# Side-chain changes in a nanobody against a bacterial four helix bundle protein

The target is a bacterial four helix bundle protein: MNFEHLDVWKRSVKLSCEIYKSTANLKDYGFRDQLTRSALSVPSNIAEGVCRESFKEKSRFIDIARASLGEARTQIYIGDEIGYLPKGISQVWVLETKELAAMLTSLKNRFDSA

The starting nanobody is: QVQLVESGGGVVQPGRSLRLSCAASGFTSDFYLIGWYRQAPGKQRELVASITEFVGTPYYADSVKGRFTISRDNSKNTMYLQMNSLKPEDTAVYYCAKLPRGGYGDSDLVWGQGTQVTVSS

Predicted starting complex, target first:
């Protein structure tokens, strides 16, 4: 399985890229760095999971990617609340993290059934 | 100076459709947020739909899901809101908003002048 062809990987990369670009001028470097790190971890763990040989290890890394989505979504909610992110952006990102989580759940179930 | 111009508003009967347009002038095409907001008389401005530069899945408020579609034509610096199955509750002034590159937070949004949509028998 080639992770570059997975929609869940492609979309998580695009989300990470947008978060980097949208927060580049944010002066709270601590918040920016945590959010970008959380978002970056999603496609990184998807790719690592796909590259593992055993289905048990594949499933474990997909679970870590889901956890990173939860962390990022929390930080996006906080960014919206404290005025670091406009609502139009935060609502798009929150929706995307939920859709990505659902896609990862399906992928994890595939690996668990293999 | 940045200028956003909304068009396509009007008076229509319930169940009909309208398509709003928002054209930008005086800008580069480097926006990473575009959105439609509306304000009904006596109410606060609310987000209706938004789309961003890289994430392809638009956001829609629950009140308009399945009826409204946001889209953009980057070659023309224009975004659209297709509004189907209009209801009297959709009556409002509709505004487009864009976040220029380098901005963050709601205070950096650039707003249009608004276009009136009225849905009545």
């Amino acid at each position: 399985m080639n992770f570059e062809h997975l929609d869940v990987w492609k979309r998580s990369v695009k989300l990470s890229c947008e978060i980097y670009k949208s927060t580049a001028n944010l002066k709270d470097y601590g918040f920016r760095d945590q959010l970008t790190r959380s978002a970056l971890s999603v496609p990184s763990n998807i790719a690592e999971g796909v590259c593992r040989e055993s289905f048990k290890e594949k499933s474990r890394f997909i679970d870590i990617a889901r956890a990173s989505l939860g962390e990022a979504r929390t930080q996006i909610y906080i960014g919206d609340e404290i005025g670091y992110l406009p609502k139009g952006i935060s609502q798009v990102w929150v929706l995307e993290t939920k859709e990505l989580a659902a896609m990862l759940t399906s992928l994890k179930n595939r690996f668990d059934s293999a | 100076q940045v200028q956003l111009v909304e068009s396509g508003g009007g008076v229509v009967q319930p169940g009909r459709s309208l398509r709003l347009s928002c054209a930008a002038s005086g800008f580069t095409s480097d926006f990473y947020l575009i959105g439609w907001y509306r304000q009904a008389p006596g109410k606060q401005r609310e987000l209706v739909a938004s789309i961003t530069e890289f994430v392809g899945t638009p956001y829609y408020a629950d009140s308009v899901k399945g009826r409204f579609t946001i889209s953009r034509d980057n070659s023309k610096n224009t975004m659209y809101l297709q509004m189907n199955s209009l209801k009297p509750e959709d009556t409002a002034v509709y505004y487009c908003a864009k976040l220029p590159r380098g901005g963050y937070g709601d205070s950096d949004l650039v707003w249009g002048q608004g276009t009136q949509v009225t849905v009545s028998s």

The structures and binding effects described here, however plausible, are computed predictions and have not been measured.

1. The first step makes V55L in the nanobody's CDR2, where Val55 rests against the target's Leu15, Val92 and Glu96. With this change, predicted binding suffers. Leucine reaches target Lys14 and Glu18 as well, but binder Thr57 loses its hydrogen bonds to target Arg11 and Glu96, and binder Tyr32 leaves target Ile89. The longer side chain probably crowds a site that valine already fills.

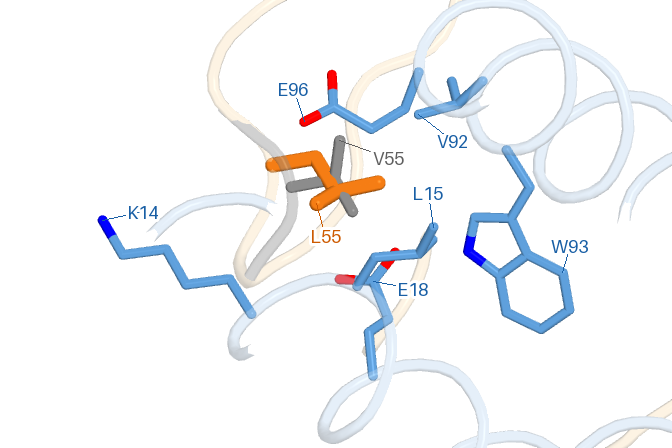
V55L, with the old side chain in gray, the new one in orange, and target residues including Leu15, Val92 and Glu96 in blue. The close-ups each come from a single predicted structure, whose polar contacts are dashed; the description keeps to bonds found in a majority of the models.

2. Next comes Y32F+S50Q+Y104R. Binder Tyr32 touches target Ser22 and Ile89, binder Ser50 hydrogen-bonds to the backbone of target Gly88, and binder Tyr104 lies against target Asn25, Leu26 and Tyr84. Following these changes, the modelled complex is far less stable. Phe32 keeps only Ser22, Gln50 loses the hydrogen bond, Arg104 merely grazes the target, and the binder's framework residue Leu47 loses its packing. No single change can be assigned the blame.

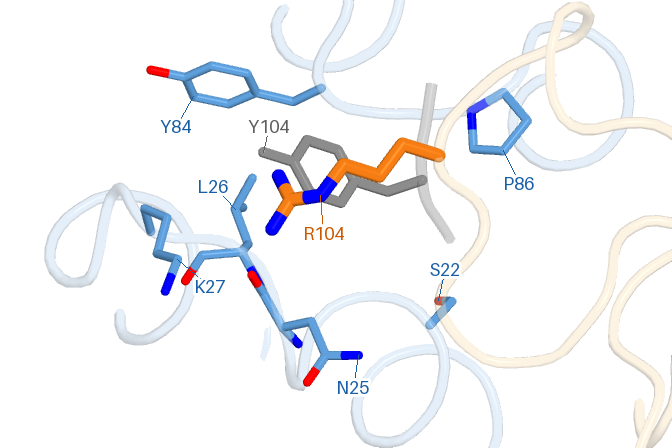
Y104R, shown with target Asn25, Leu26, Tyr84 and Pro86.

3. Y104D alone replaces the CDR3 tyrosine that covers the target's loop residues Asn25, Leu26 and Tyr84. The change is predicted to be a wash, so the starting design remains the current lead. Aspartate only brushes target Gly83 and Tyr84, which suggests that the ring contributes less than its contacts imply.

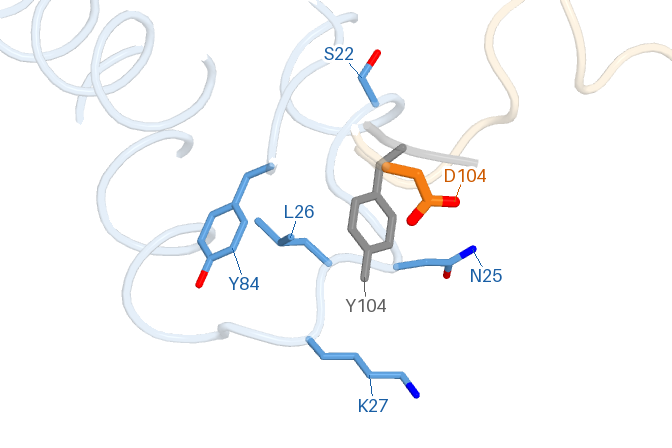
Y104D, shown with target Asn25, Leu26 and Tyr84.

4. T52Q alters a CDR2 threonine that hydrogen-bonds to target Glu18 and nestles against target Ile89 and Val92. Set against the current lead, the variant is a weaker binder in the prediction. Glutamine keeps the packing but loses the bond, and new contacts from binder Tyr32 and Glu53 to target Lys21 do not compensate. The short threonine seems better at placing a donor beside Glu18.

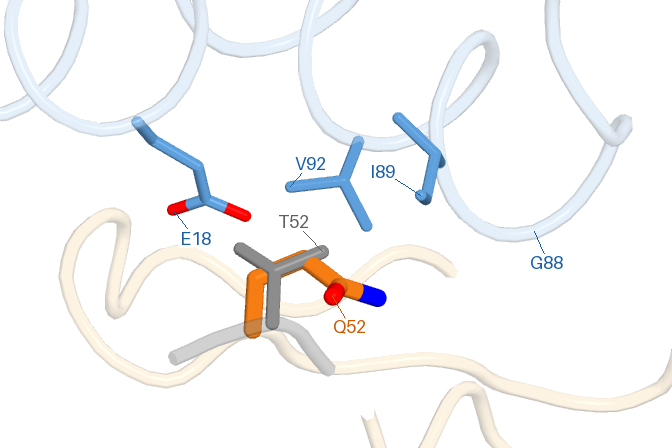
T52Q among target Glu18, Gly88, Ile89 and Val92.

5. V55F puts an aromatic ring where valine meets target Leu15, Val92 and Glu96. Computed binding suffers. Phenylalanine gains target Lys14 and Glu18 but gives up Val92, while binder Tyr32 parts from target Ser22. As with leucine, the likely trouble is too much bulk where the target's helices meet.

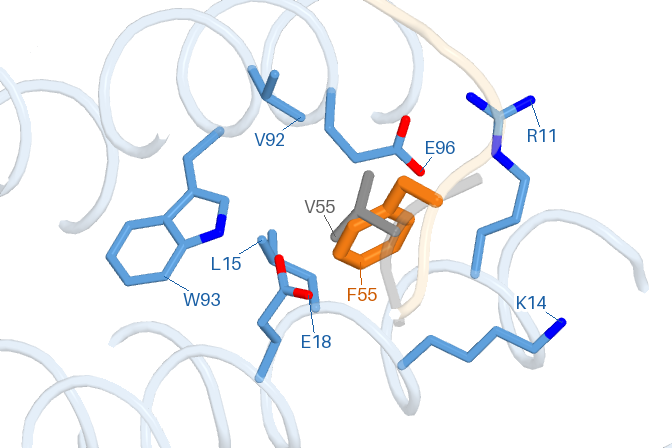
V55F with target Lys14, Leu15, Glu18, Val92 and Glu96.

6. Y59S shortens the CDR2 tyrosine that lies on target Gln91 and Val92. Following Y59S, the complex is predicted to be far less stable. The nanobody has no reliably modelled position, so new contacts cannot be described. Serine is presumably too small to cover this stretch of helix.

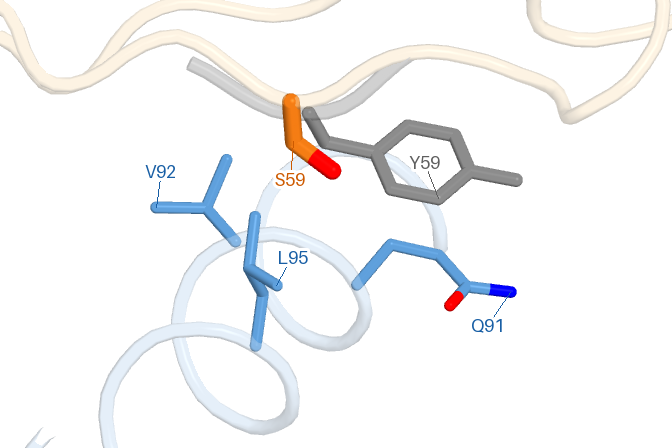
Y59S, laid onto the earlier design's pose, with target Gln91, Val92 and Leu95.

7. Y32G removes the CDR1 side chain that touches target Ser22 and Ile89. The change is likely an improvement in modelled binding, and the variant becomes the current lead. Glycine makes no lasting contact, and binder Thr57 loses its bond to target Glu96, so the contacts do not explain the gain. Less bulk or a freer backbone may help the loop settle.

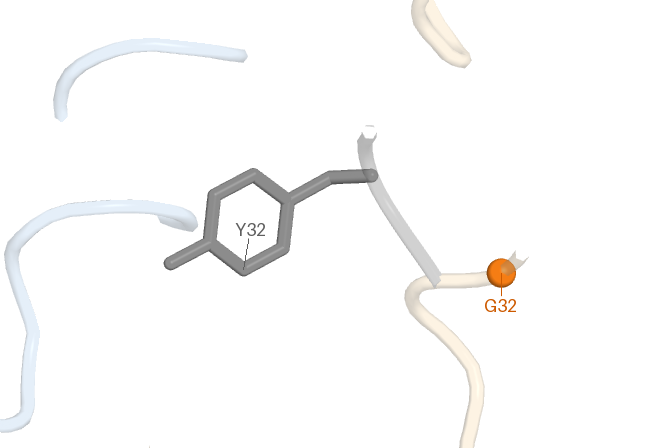
Y32G, with the old binder laid onto the new pose and no target residue close enough to draw.

8. R101Y exchanges a CDR3 arginine that has no consistent partner on the target. Set against the current lead, the variant is predicted to be an equivalent binder, and it is not kept. Tyrosine finds no consistent partner either, which probably accounts for the result, although binder Thr57 regains its bond to target Glu96.

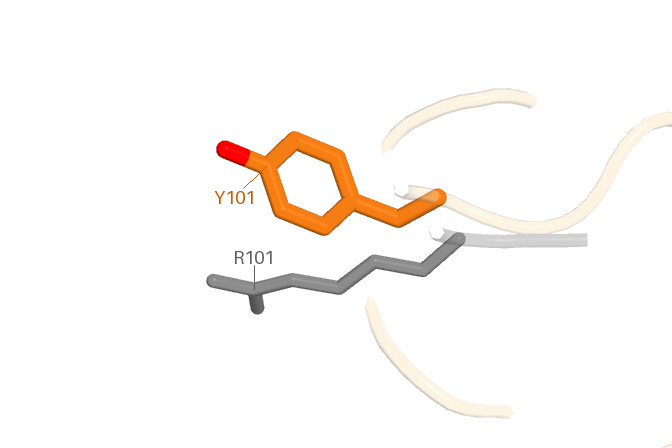
R101Y, with no target residue near enough to show.

9. This step combines I34P+P58R+D106Y. Binder Ile34 and Pro58 skim target Ile89 and Leu95 respectively, while binder Asp106 touches target Pro86 and hydrogen-bonds to the backbone of target Lys87. Predicted binding suffers badly, and no trustworthy arrangement of the complex emerges. Adding one proline and removing another could distort the binder's backbone, and tyrosine may be unable to replace aspartate's bond, but these effects cannot be separated.

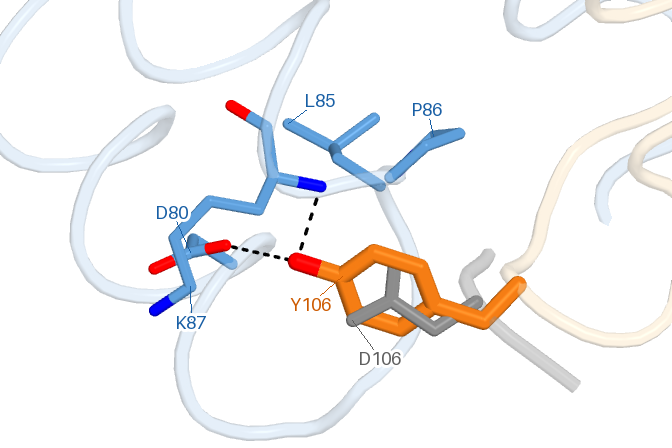
D106Y with target Asp80, Leu85, Pro86 and Lys87.

10. Y104Q+D106F changes CDR3, where Tyr104 covers target Asn25, Leu26 and Tyr84, and Asp106 meets target Pro86 and Lys87. Following the pair, the computed complex is less stable. Gln104 bonds to the backbone of Asn25 and touches Leu26, but Phe106 holds on to nothing. Since position 104 tolerates aspartate in step 3, losing Asp106 is the likelier cause, though it is not tested alone.

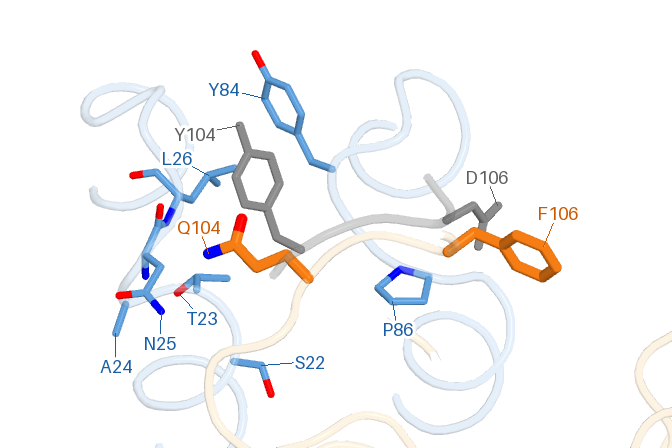
Y104Q+D106F with target Asn25, Leu26, Tyr84 and Pro86.

11. In F54L+R101Y, the outgoing CDR2 phenylalanine lies on target Cys17, Glu18 and Lys21, while the arginine has no regular contact. The pair is a predicted improvement and joins the current lead. Leu54 keeps Cys17 and Glu18, including a bond from its own backbone to Glu18, and Tyr101 takes over Lys21. Binder Thr57 again bonds to target Glu96. Because R101Y alone is neutral, the gain seems to need leucine, perhaps because it leaves room for the tyrosine.

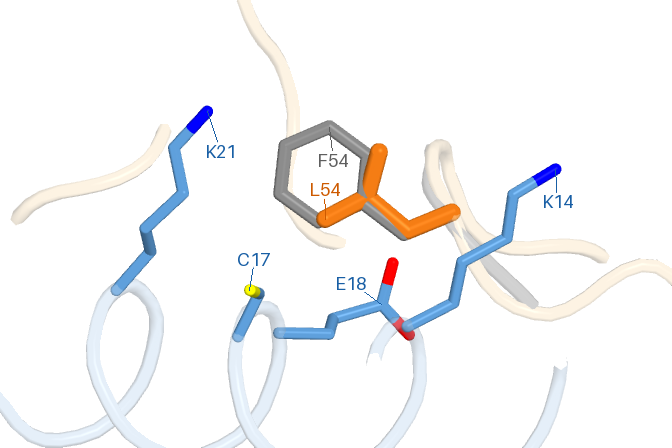
F54L beside target Lys14, Cys17, Glu18 and Lys21.

12. G32R adds a long, charged side chain where the binder's glycine just brushes target Ser22 and Ile89. Compared with the current lead, the variant is expected to bind about equally well, and it is set aside. Arginine hydrogen-bonds to Ser22, while binder Ile34 replaces binder Leu33 against target Gly88 and Ile89. The new bond may only repay the cost of ordering a flexible side chain.

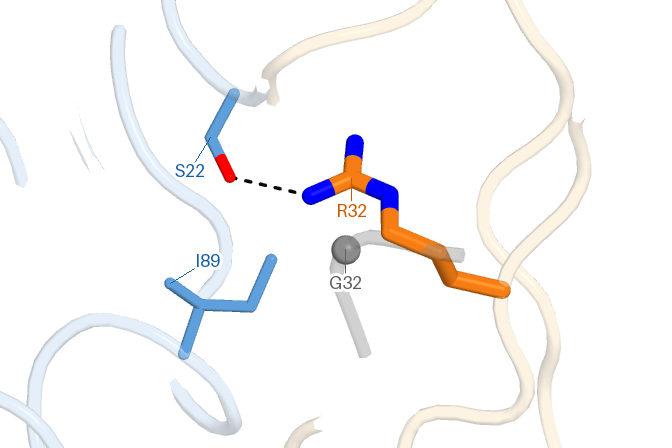
G32R, with the old binder laid onto the new pose, near target Ser22 and Ile89.

13. G32Y+L33A+V55F alters that same glycine, the CDR1 leucine on target Gly88 and Ile89, and the valine on target Leu15, Val92 and Glu96. Modelled binding suffers greatly. Ala33 retains only Ile89, and neither Tyr32 nor Phe55 stays in contact. Binder Leu54 shifts onto Leu15 and Glu96, and binder Thr57 loses its hydrogen bonds. Crowding at position 55 would fit steps 1 and 5, but the other changes may contribute.

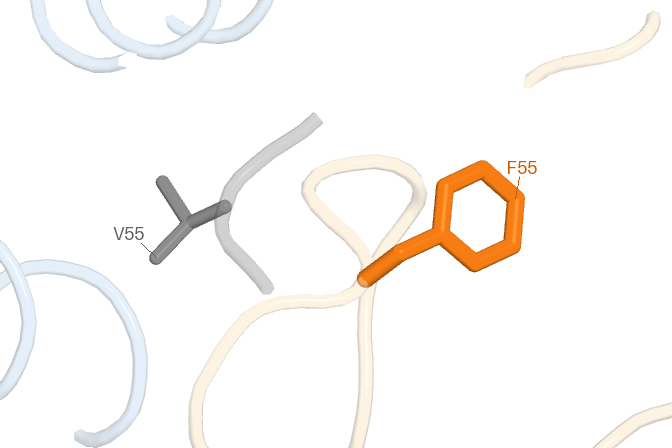
V55F, with the old binder laid onto the new pose and no target residue within drawing range.

14. Next is D30I+L33Q+S50F. Binder Asp30 grazes target Lys21, binder Leu33 rests on target Gly88 and Ile89, and binder Ser50 bonds to the Gly88 backbone. The combination is likely a wash for predicted binding and is not carried forward. Ile30 makes no firm contact, Gln33 hydrogen-bonds to target Ser22, and Phe50 spreads over target Gly88, Ile89 and Val92. These gains may offset the loss of serine's bond and of that between binder Thr57 and target Glu96.

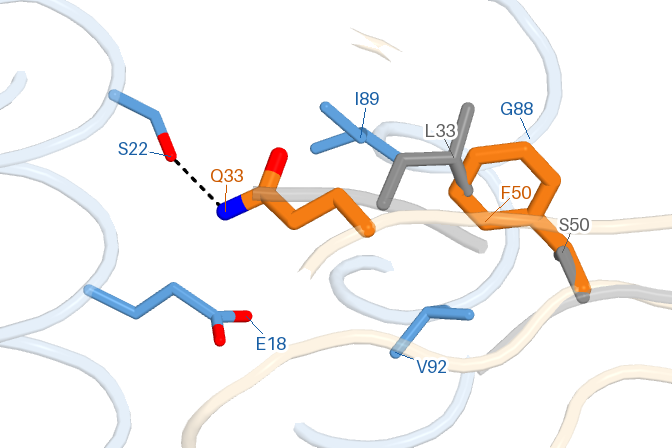
L33Q+S50F with target Ser22, Gly88, Ile89 and Val92.

15. In I34S+E53D+G56D, only Glu53 among the old residues engages the target, bonding through its backbone to target Glu18. Following these changes, the predicted complex is more stable, and the variant becomes the current lead. Asp53 keeps that bond and adds a salt bridge to target Lys21, Asp56 forms another with target Lys14, and Ser34 has no regular partner. Pairing acids with the lysines along this helix is the probable benefit, although no change is isolated.

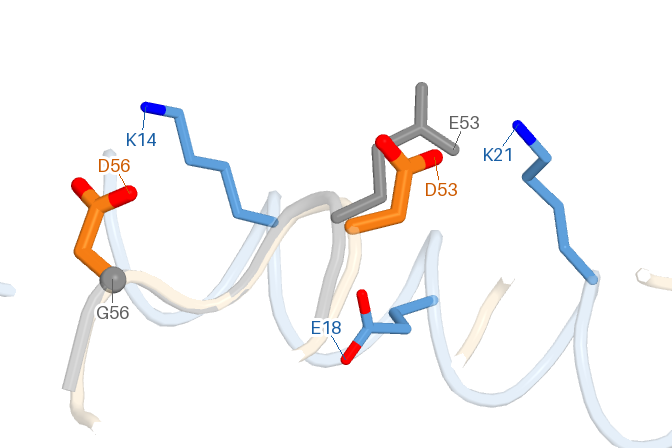
E53D+G56D with target Lys14, Glu18 and Lys21.

16. S50Y+Y101L+D106Y replaces the serine bonded to target Gly88, the tyrosine on target Lys21 and Ser22, and an aspartate that now only skims target Pro86 and Lys87. Set against the current lead, the variant is computed to be a far weaker binder. None of the new side chains holds a contact, the nanobody shifts, and its Leu33 and Leu47 lose packing. The added rings may not fit, and losing Tyr101 could also matter.

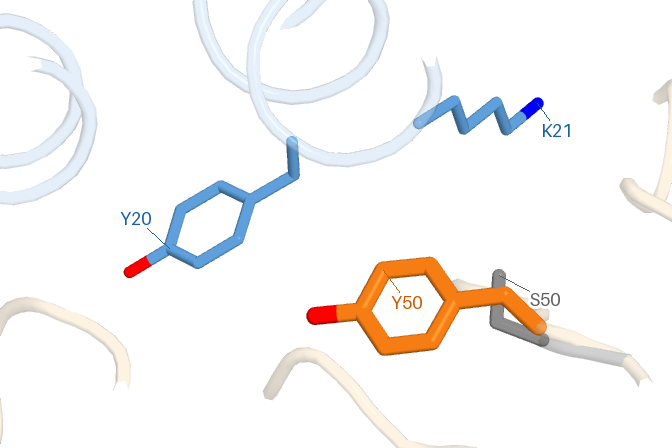
S50Y, with the old binder laid onto the new pose, alongside target Tyr20 and Lys21.

17. Y59I swaps the ring now lying on target Gln91 and Leu95 for a branched side chain. Predicted binding suffers severely. Isoleucine touches both residues and target Val92, and binder Tyr101 gains a bond to target Glu18. However, binder Leu33 leaves target Pro86, and binder Leu47 leaves target Lys87 and Gly88. Taken with Y59S, this suggests that tyrosine helps seat the nanobody in a way that hydrophobic contact alone cannot.

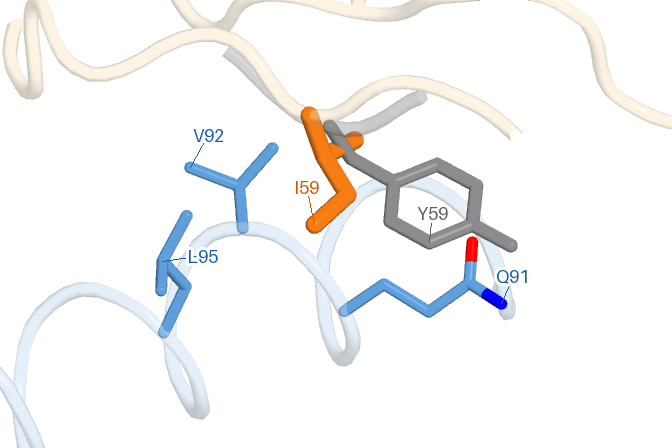
Y59I against target Gln91, Val92 and Leu95.

18. D53K+G105I+D106W reverses the charge paired with target Lys21 and enlarges two CDR3 residues that lightly touch the region around target Pro86. Following these changes, the modelled complex is far less stable. Lys53 keeps its backbone bond to target Glu18, but the salt bridges from binder positions 53 and 56 disappear, even as binder Asp30 picks up Lys21. Ile105 and Trp106 find no lasting partners. Charge repulsion is a plausible cause, possibly compounded by the added bulk.

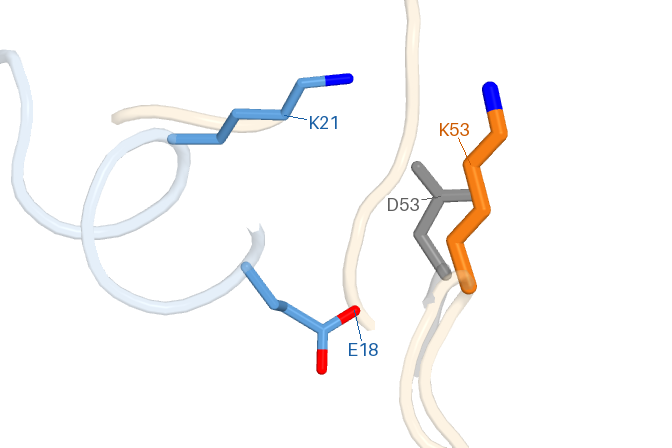
D53K beside target Glu18 and Lys21.

The best design is the lead from step 15, which carries Y32G+I34S+E53D+F54L+G56D+R101Y. It is predicted to bind far better than the start, and its interface is modelled with confidence. Its sequence is: QVQLVESGGGVVQPGRSLRLSCAASGFTSDFGLSGWYRQAPGKQRELVASITDLVDTPYYADSVKGRFTISRDNSKNTMYLQMNSLKPEDTAVYYCAKLPYGGYGDSDLVWGQGTQVTVSS

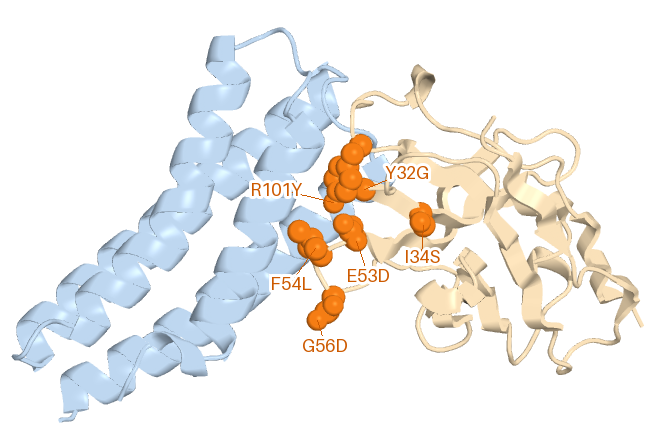
The whole final complex, with the target in pale blue, the binder in pale orange, and side chains that differ from the start as orange spheres.

Against this target, the predictions favor an interface carried by the binder's CDR2. They prefer threonine at 52 to bond with target Glu18, a compact valine at 55 between target Leu15 and Val92, and tyrosine at 59 across target Gln91 and Leu95. Aspartates at 53 and 56, introduced together, appear to suit target Lys21 and Lys14, while binder Leu54 is favored in company with Tyr101. Around this core, the best model keeps binder Thr57 bonded to target Arg11 and Glu96, and binder Leu33, Leu47 and Ser50 close to target Gly88. Binder position 32 needs no side chain, and position 104 can do without its ring.

The predictions disfavor larger residues at binder positions 52 and 55 and, most clearly, the loss of Tyr59. With less certainty, because the evidence comes from combined changes, they also argue against a positive charge at 53, aromatic residues at 106, and adding or removing prolines near the interface.